The binder covers a helical surface on a fungal N-terminal domain-containing protein from Pyricularia oryzae. A stretch near the start of the target chain contributes mostly small side chains, while a later stretch presents a tryptophan, a cysteine and a pair of alanines among charged residues. The structures here are computed rather than measured, so every effect on binding is a prediction too.

Target sequence: MDPITISTAVITFAGAVVSIGKGIRKLKSLARTDADFCDLLNELEMLHVFAQQASHTVDGLGRSSDVLASSAQALERIRWDLCKTAAELDVLATDLALASSGRVDKQGQARIPKLKWQQNKKTVAELRVQCRRSRDNMALLLNMLQPSLLT

Starting minibinder, 91 residues: MIEALAKALKEALEKGDEQGALDVLARFSVKVISARWFFLLDLLSQFLRGEIDEDELEYYRKKLFKNDEYKEAVKEIVEMFKEYKRRKARQ

Here is the predicted structure of the unmutated complex.
Amino acid sequence: MDPITISTAVITFAGAVVSIGKGIRKLKSLARTDADFCDLLNELEMLHVFAQQASHTVDGLGRSSDVLASSAQALERIRWDLCKTAAELDVLATDLALASSGRVDKQGQARIPKLKWQQNKKTVAELRVQCRRSRDNMALLLNMLQPSLLT
Amino acid sequence: MIEALAKALKEALEKGDEQGALDVLARFSVKVISARWFFLLDLLSQFLRGEIDEDELEYYRKKLFKNDEYKEAVKEIVEMFKEYKRRKARQ
């Protein structure tokens, strides 16, 4: 894999991590009490932590093309999967924000009708599965790169 | 930025320069600020390489950009890629 392709993967990986952070903040502003939604948010926050660590590690190794070149296919697959999670989170957050348009609770927080929460339960369940996959991929990536960090 | 992306892709695809189109997609991937755009550009690269089909590309286009302000611009870009593949299949 050439250096330009590796550089693009590193940069878009970091972009996906930033996008996940933005999506989490947006969802927190929209959903305060739904248990399934709170579980999703907790899982996304854990993913975000792992993804930040992975992004920092990959960025620190980006000047050493030999290490990343040997892991390039795994990095690209893991980056793809993280970008998919970031995109699906962005769509969910956008759809819920539209559903809450003009509706606020006593505290001025966006309020989403219970029917809209029920309509999104499948999407939430699917995103939780995707989030778990992305989290496992971050752990795998960090494990693959750990010996290189010690040298 | 969307106009520049669409123009560069159109020029490459009209010349049959598949590697040139892939290079444009990679170049713009580092410029976009949205997860949906990162994922779309990756999907378009996969489509050019034959790794996904037209139905899968359309599924994600609709899913990701249904309520997006750039919905029509994205649709136009996706149609350029579909037309390119259809022309190539006739050769």

Each variant is made from, and compared with, the best design so far, which I call the parent sequence.

The predicted verdict on changing alanine 35 to glycine in the binder is weaker binding. Ala35, in the third helix, rests against the target's Ala86 and Ala87, whereas the glycine variant cannot be placed with confidence. Removing the methyl group plausibly costs both close packing and helix stability.

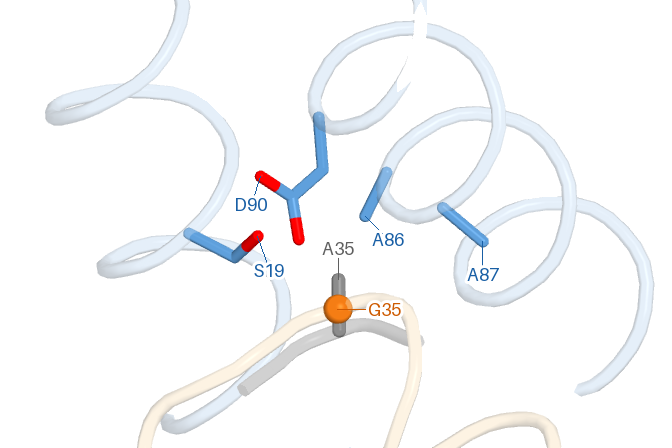
Alanine 35 to glycine, with the old side chain in gray, the new residue in orange and target Ser19, Ala86, Ala87 and Asp90 in blue. Throughout, dashed lines are the polar contacts of just the one model drawn; the description keeps to bonds found in a majority of the models.

The binder bearing arginine 36 to glutamine is predicted to engage the target less tightly than the parent sequence does. Arg36 lies along target Ala87, Asp90 and Val91 and forms a salt bridge with Asp90. The shorter, neutral glutamine keeps only the Val91 contact, suggesting that both reach and charge matter.

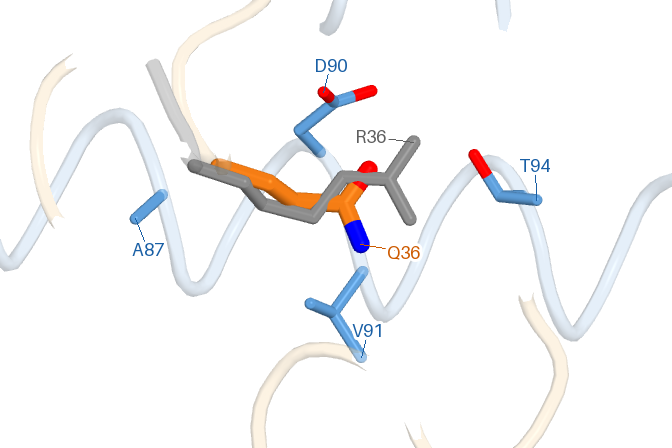
Arginine 36 to glutamine, beside target Ala87, Asp90, Val91 and Thr94.

Alanine 35 to leucine comes out as probably far looser than the parent sequence. No reliable pose replaces alanine's fit against target Ala86 and Ala87. Taken with glycine, this suggests a space that accommodates a methyl group and little more.

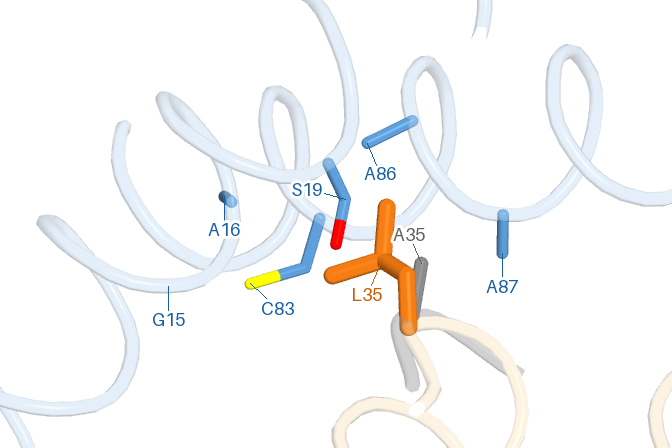
Alanine 35 to leucine, among target Gly15, Ala16, Ser19, Cys83, Ala86 and Ala87.

With arginine 27 to lysine, the binder's predicted affinity holds steady. Neither residue makes a lasting target contact from this site in the second helix. A salt bridge appears elsewhere, between binder Lys66 and target Asp95, but brings no evident benefit, and the edit is not kept.

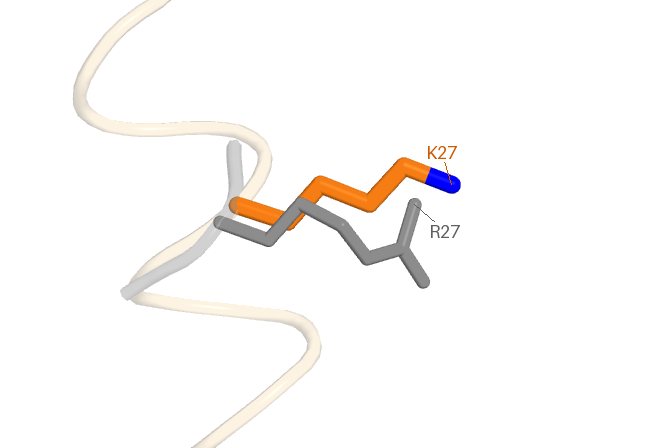
Arginine 27 to lysine, with no target residue near enough to draw.

Changing phenylalanine 39 to alanine decreases the computed affinity. From the third helix, Phe39 spans target Trp80, Cys83, Lys84 and Ala87, while alanine reaches only Trp80. Binder Tyr60, Lys63 and Leu64 pick up packing, but Arg36 loses its packing against target Asp90, and Asn67 its hydrogen bond to target Asp95. The new contacts apparently cannot replace the ring.

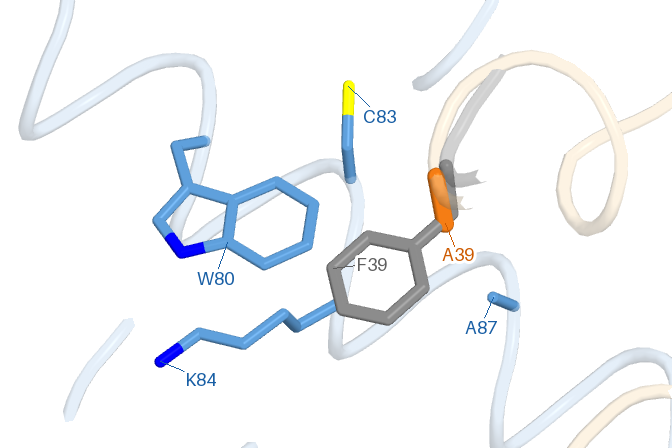
Phenylalanine 39 to alanine, facing target Trp80, Cys83, Lys84 and Ala87.

As for phenylalanine 39 to tyrosine, the binder is expected to hold the target more loosely. The variant has no trustworthy pose, so I can only infer that the added hydroxyl is too bulky or too polar for the patch that phenylalanine occupies.

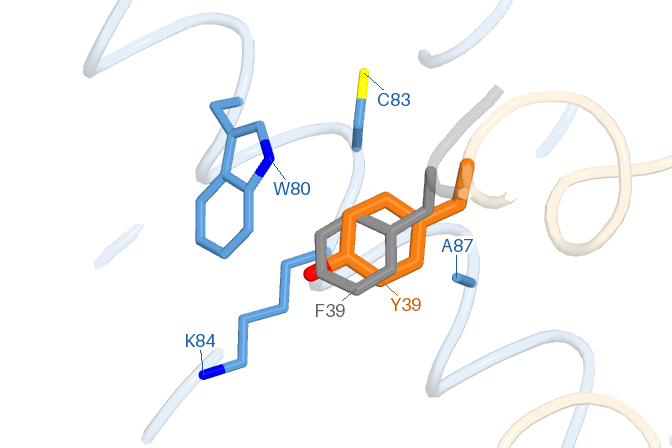
Phenylalanine 39 to tyrosine, with target Trp80, Cys83, Lys84 and Ala87.

For lysine 63 to asparagine, the verdict is that modelled binding worsens. Lys63, in the fourth helix, pairs with target Glu88. The variant's placement is uncertain, but a short, neutral amide could not preserve that salt bridge, which may explain the loss.

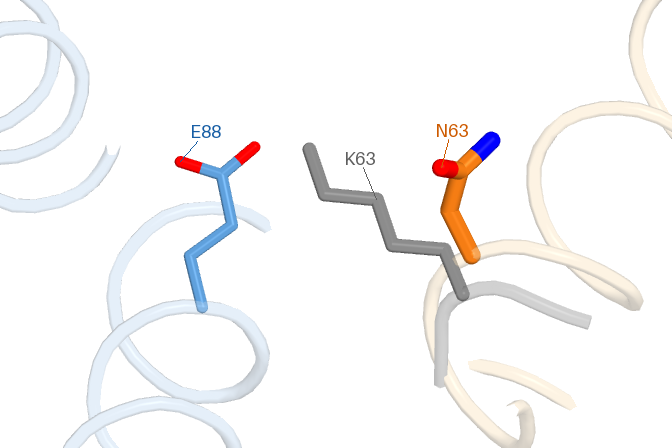
Lysine 63 to asparagine, opposite target Glu88.

A binder carrying valine 30 to threonine is predicted to engage the target about as tightly as the parent sequence. Both residues sit against target Thr8 and Ile11 from the second helix, presumably because they share a branched shape of similar size. Valine stays.

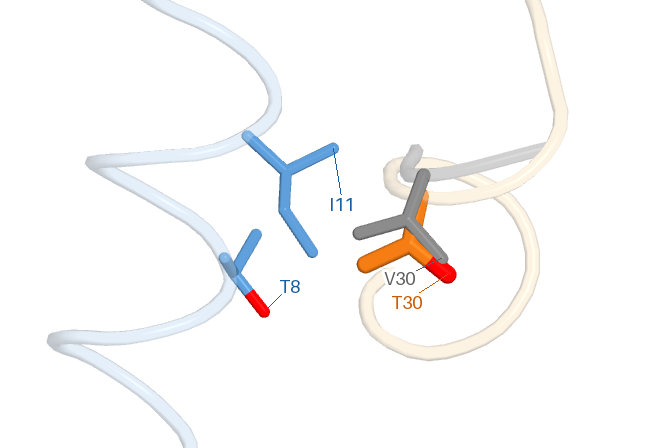
Valine 30 to threonine, next to target Thr8 and Ile11.

Isoleucine 33 to glutamine is probably tighter by prediction, and this variant becomes the parent sequence. Neither loop residue contacts the target steadily, so no direct interaction explains the gain. Elsewhere, binder Phe38 now meets target Cys83, and binder Tyr60 both packs against and hydrogen bonds to target Lys84. A polar residue in the loop may let the helices settle differently.

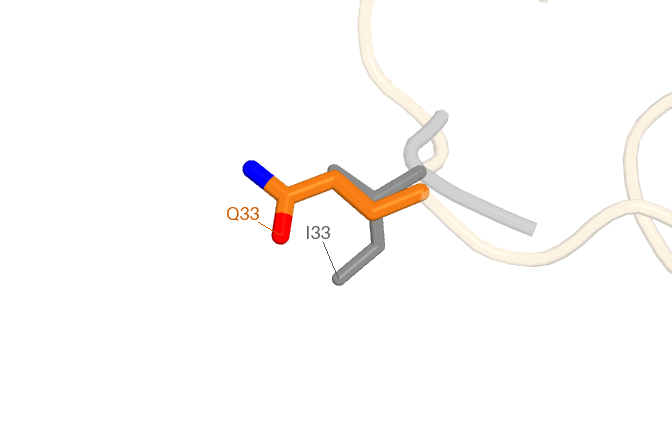
Isoleucine 33 to glutamine, with no target residue within drawing distance.

When this new parent sequence is modified by alanine 35 to glycine, its predicted affinity falls sharply. Packing against target Ala86 and Ala87 gives way to a backbone hydrogen bond with Asp90, and binder Arg36 gains a hydrogen bond to target Thr94. Meanwhile, binder Tyr60 lets go of target Lys84, and binder Asn67 loses its bond to target Asp95. The methyl group seems to help seat the wider interface.

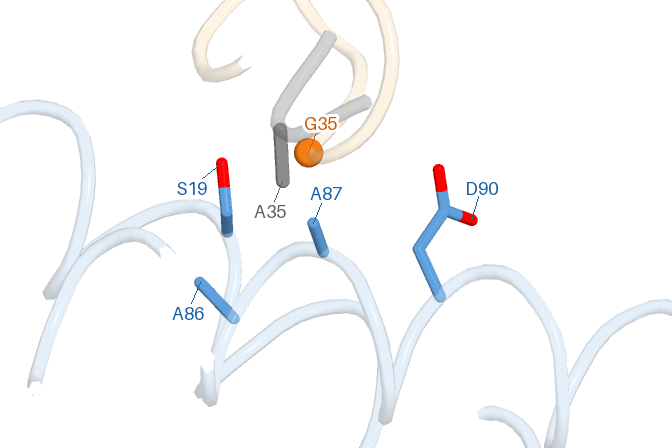
Alanine 35 to glycine, near target Ser19, Ala86, Ala87 and Asp90.

Introducing tyrosine 60 to lysine greatly decreases the expected affinity. Tyr60, in the fourth helix, offers target Lys84 a ring and a hydrogen bond, and the variant finds no convincing bound arrangement. Losing both while bringing two positive charges together is a likely cause.

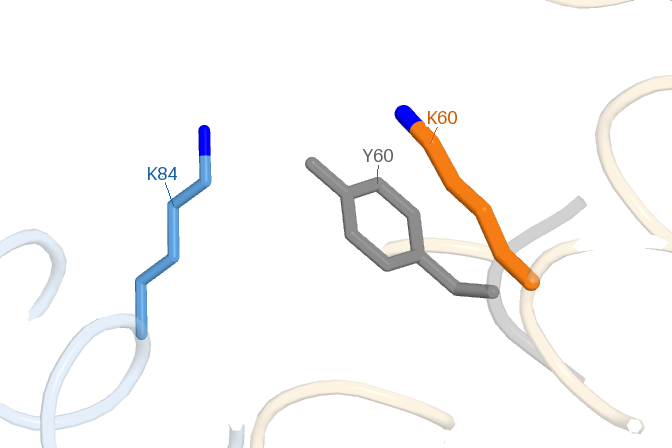
Tyrosine 60 to lysine, beside target Lys84.

In the case of tyrosine 60 to tryptophan, the prediction is tighter binding, and the edit is carried forward. Tryptophan gives up the hydrogen bond to target Lys84 but lies against both Lys84 and Glu88. Charged side chains have nonpolar stems, and covering them with a broader ring appears to be worth more than that bond.

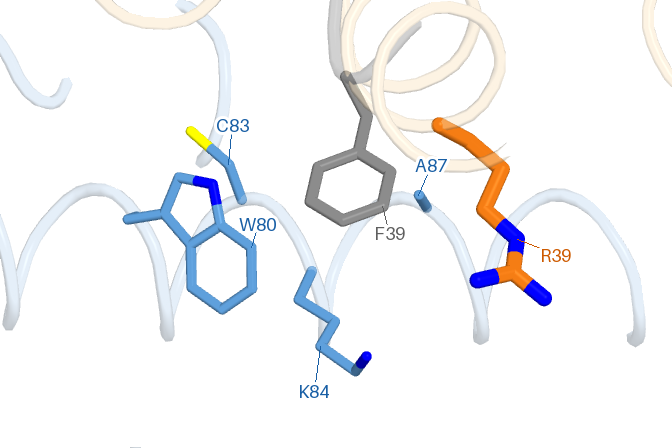
Tyrosine 60 to tryptophan, with target Lys84 and Glu88.

The computed verdict on phenylalanine 39 to arginine, a variant made just before that tryptophan edit and compared with the parent sequence still carrying Tyr60, is much weaker binding. It has no dependable pose. Arginine would replace the ring spanning target Trp80, Cys83, Lys84 and Ala87 with a flexible cation, probably costly to bury next to a lysine.

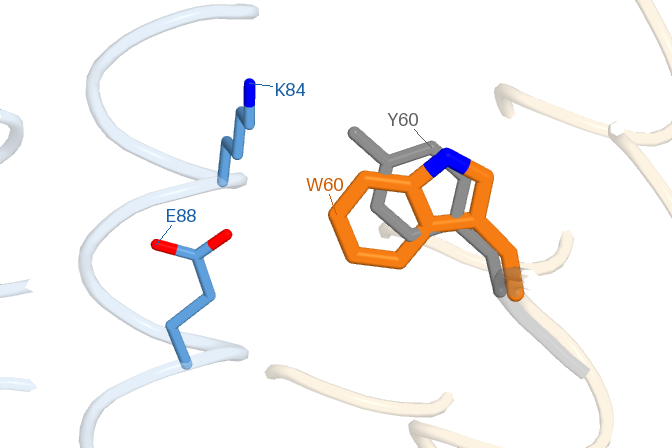
Phenylalanine 39 to arginine, facing target Trp80, Cys83, Lys84 and Ala87.

The binder bearing phenylalanine 38 to isoleucine is predicted to engage the target far more tightly, and it becomes the parent sequence. In the Trp60 design, the only steady partner of Phe38 is target Gly15. Isoleucine touches Thr12, Gly15 and Cus83, linking both stretches of the target surface, so a compact branched side chain seems to fit better than a flat ring. Binder Gln46 also gains a hydrogen bond to target Trp80, although binder Asp42 now lies near the like charge of target Glu76.

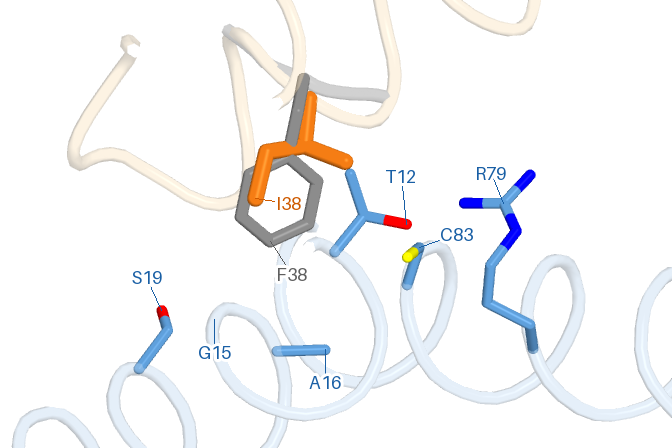
Phenylalanine 38 to isoleucine, among target Thr12, Gly15, Ala16, Ser19, Arg79 and Cys83.

Serine 34 to aspartate is probably indistinguishable from the parent sequence in predicted binding. The loop serine only grazes target Asp90, while aspartate puts a negative charge near it, and the bond from binder Gln46 to target Trp80 disappears. Neither change seems to cost much, but serine is retained.

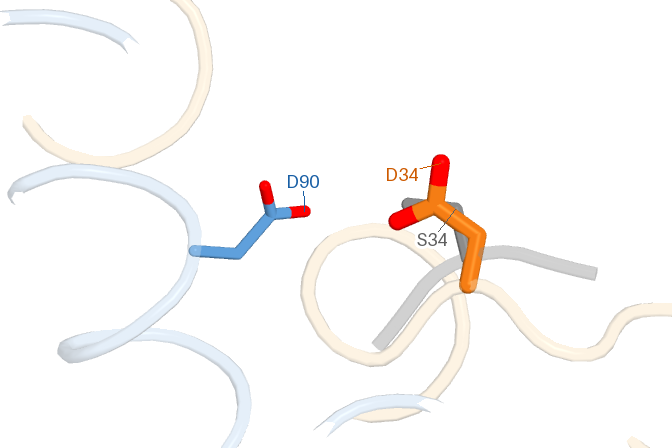
Serine 34 to aspartate, near target Asp90.

With lysine 66 to histidine, the modelled affinity holds steady. This loop position trades a salt bridge with target Asp95 for a hydrogen bond to the same residue, so either polar contact appears adequate. The parent sequence keeps lysine.

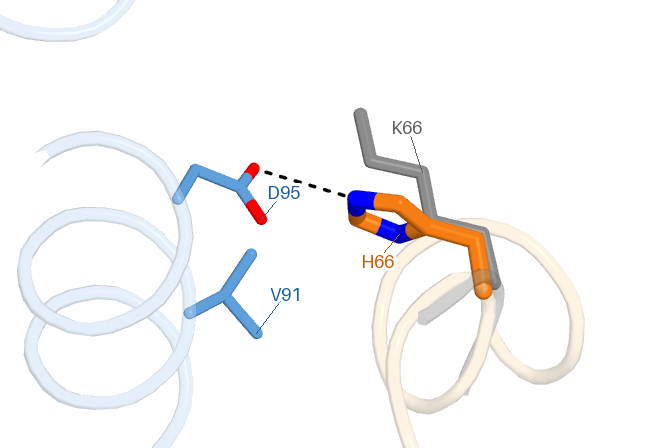
Lysine 66 to histidine, alongside target Val91 and Asp95.

Changing valine 30 to aspartate decreases the predicted affinity. Aspartate still lies against target Thr8 and Ile11 and even hydrogen bonds to Thr8, but binder Gln46 loses its bond to target Trp80. Since neutral threonine is tolerated here, the likelier problem is partly burying a charge, and valine remains.

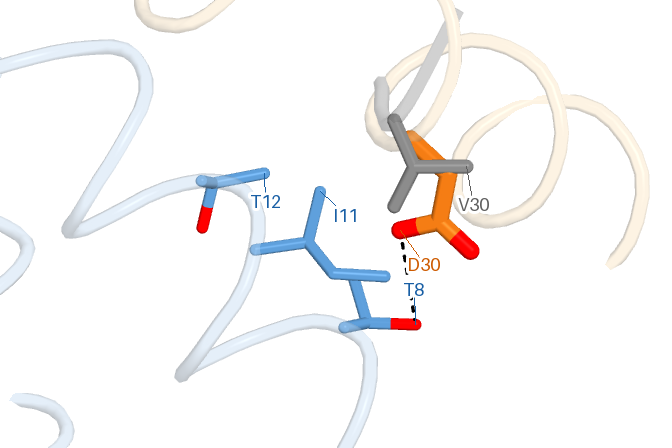
Valine 30 to aspartate, with target Thr8, Ile11 and Thr12.

The best design combines isoleucine 33 to glutamine, tyrosine 60 to tryptophan and phenylalanine 38 to isoleucine, and it is predicted to bind far better than the starting one.

Final sequence: MIEALAKALKEALEKGDEQGALDVLARFSVKVQSARWIFLLDLLSQFLRGEIDEDELEYWRKKLFKNDEYKEAVKEIVEMFKEYKRRKARQ

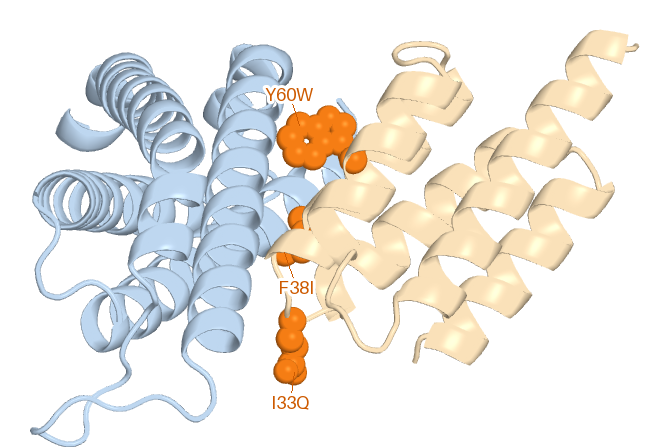
The whole final complex, with the target in pale blue, the binder in pale orange and the side chains that differ from the start as orange spheres.

The predictions favor a binder whose third helix carries closely fitted nonpolar side chains: alanine at 35 against target Ala86 and Ala87, isoleucine at 38 across target Thr12, Gly15 and Cys83, and phenylalanine at 39 on the patch from target Trp80 to Ala87. Around that core, they favor long positive residues at binder positions 36 and 63, facing target Asp90 and Glu88, and a broad aromatic ring at 60 over target Lys84 and Glu88. On the binder, position 30 suits a small, neutral, branched residue, glutamine at 33 seems to help indirectly, and 27, 34 and 66 tolerate the alternatives tried. The changes to avoid are shrinking or enlarging Ala35, making Phe39 smaller or more polar, swapping the cations at 36 and 63 for short amides, and placing a positive charge at 60 or a negative one at 30.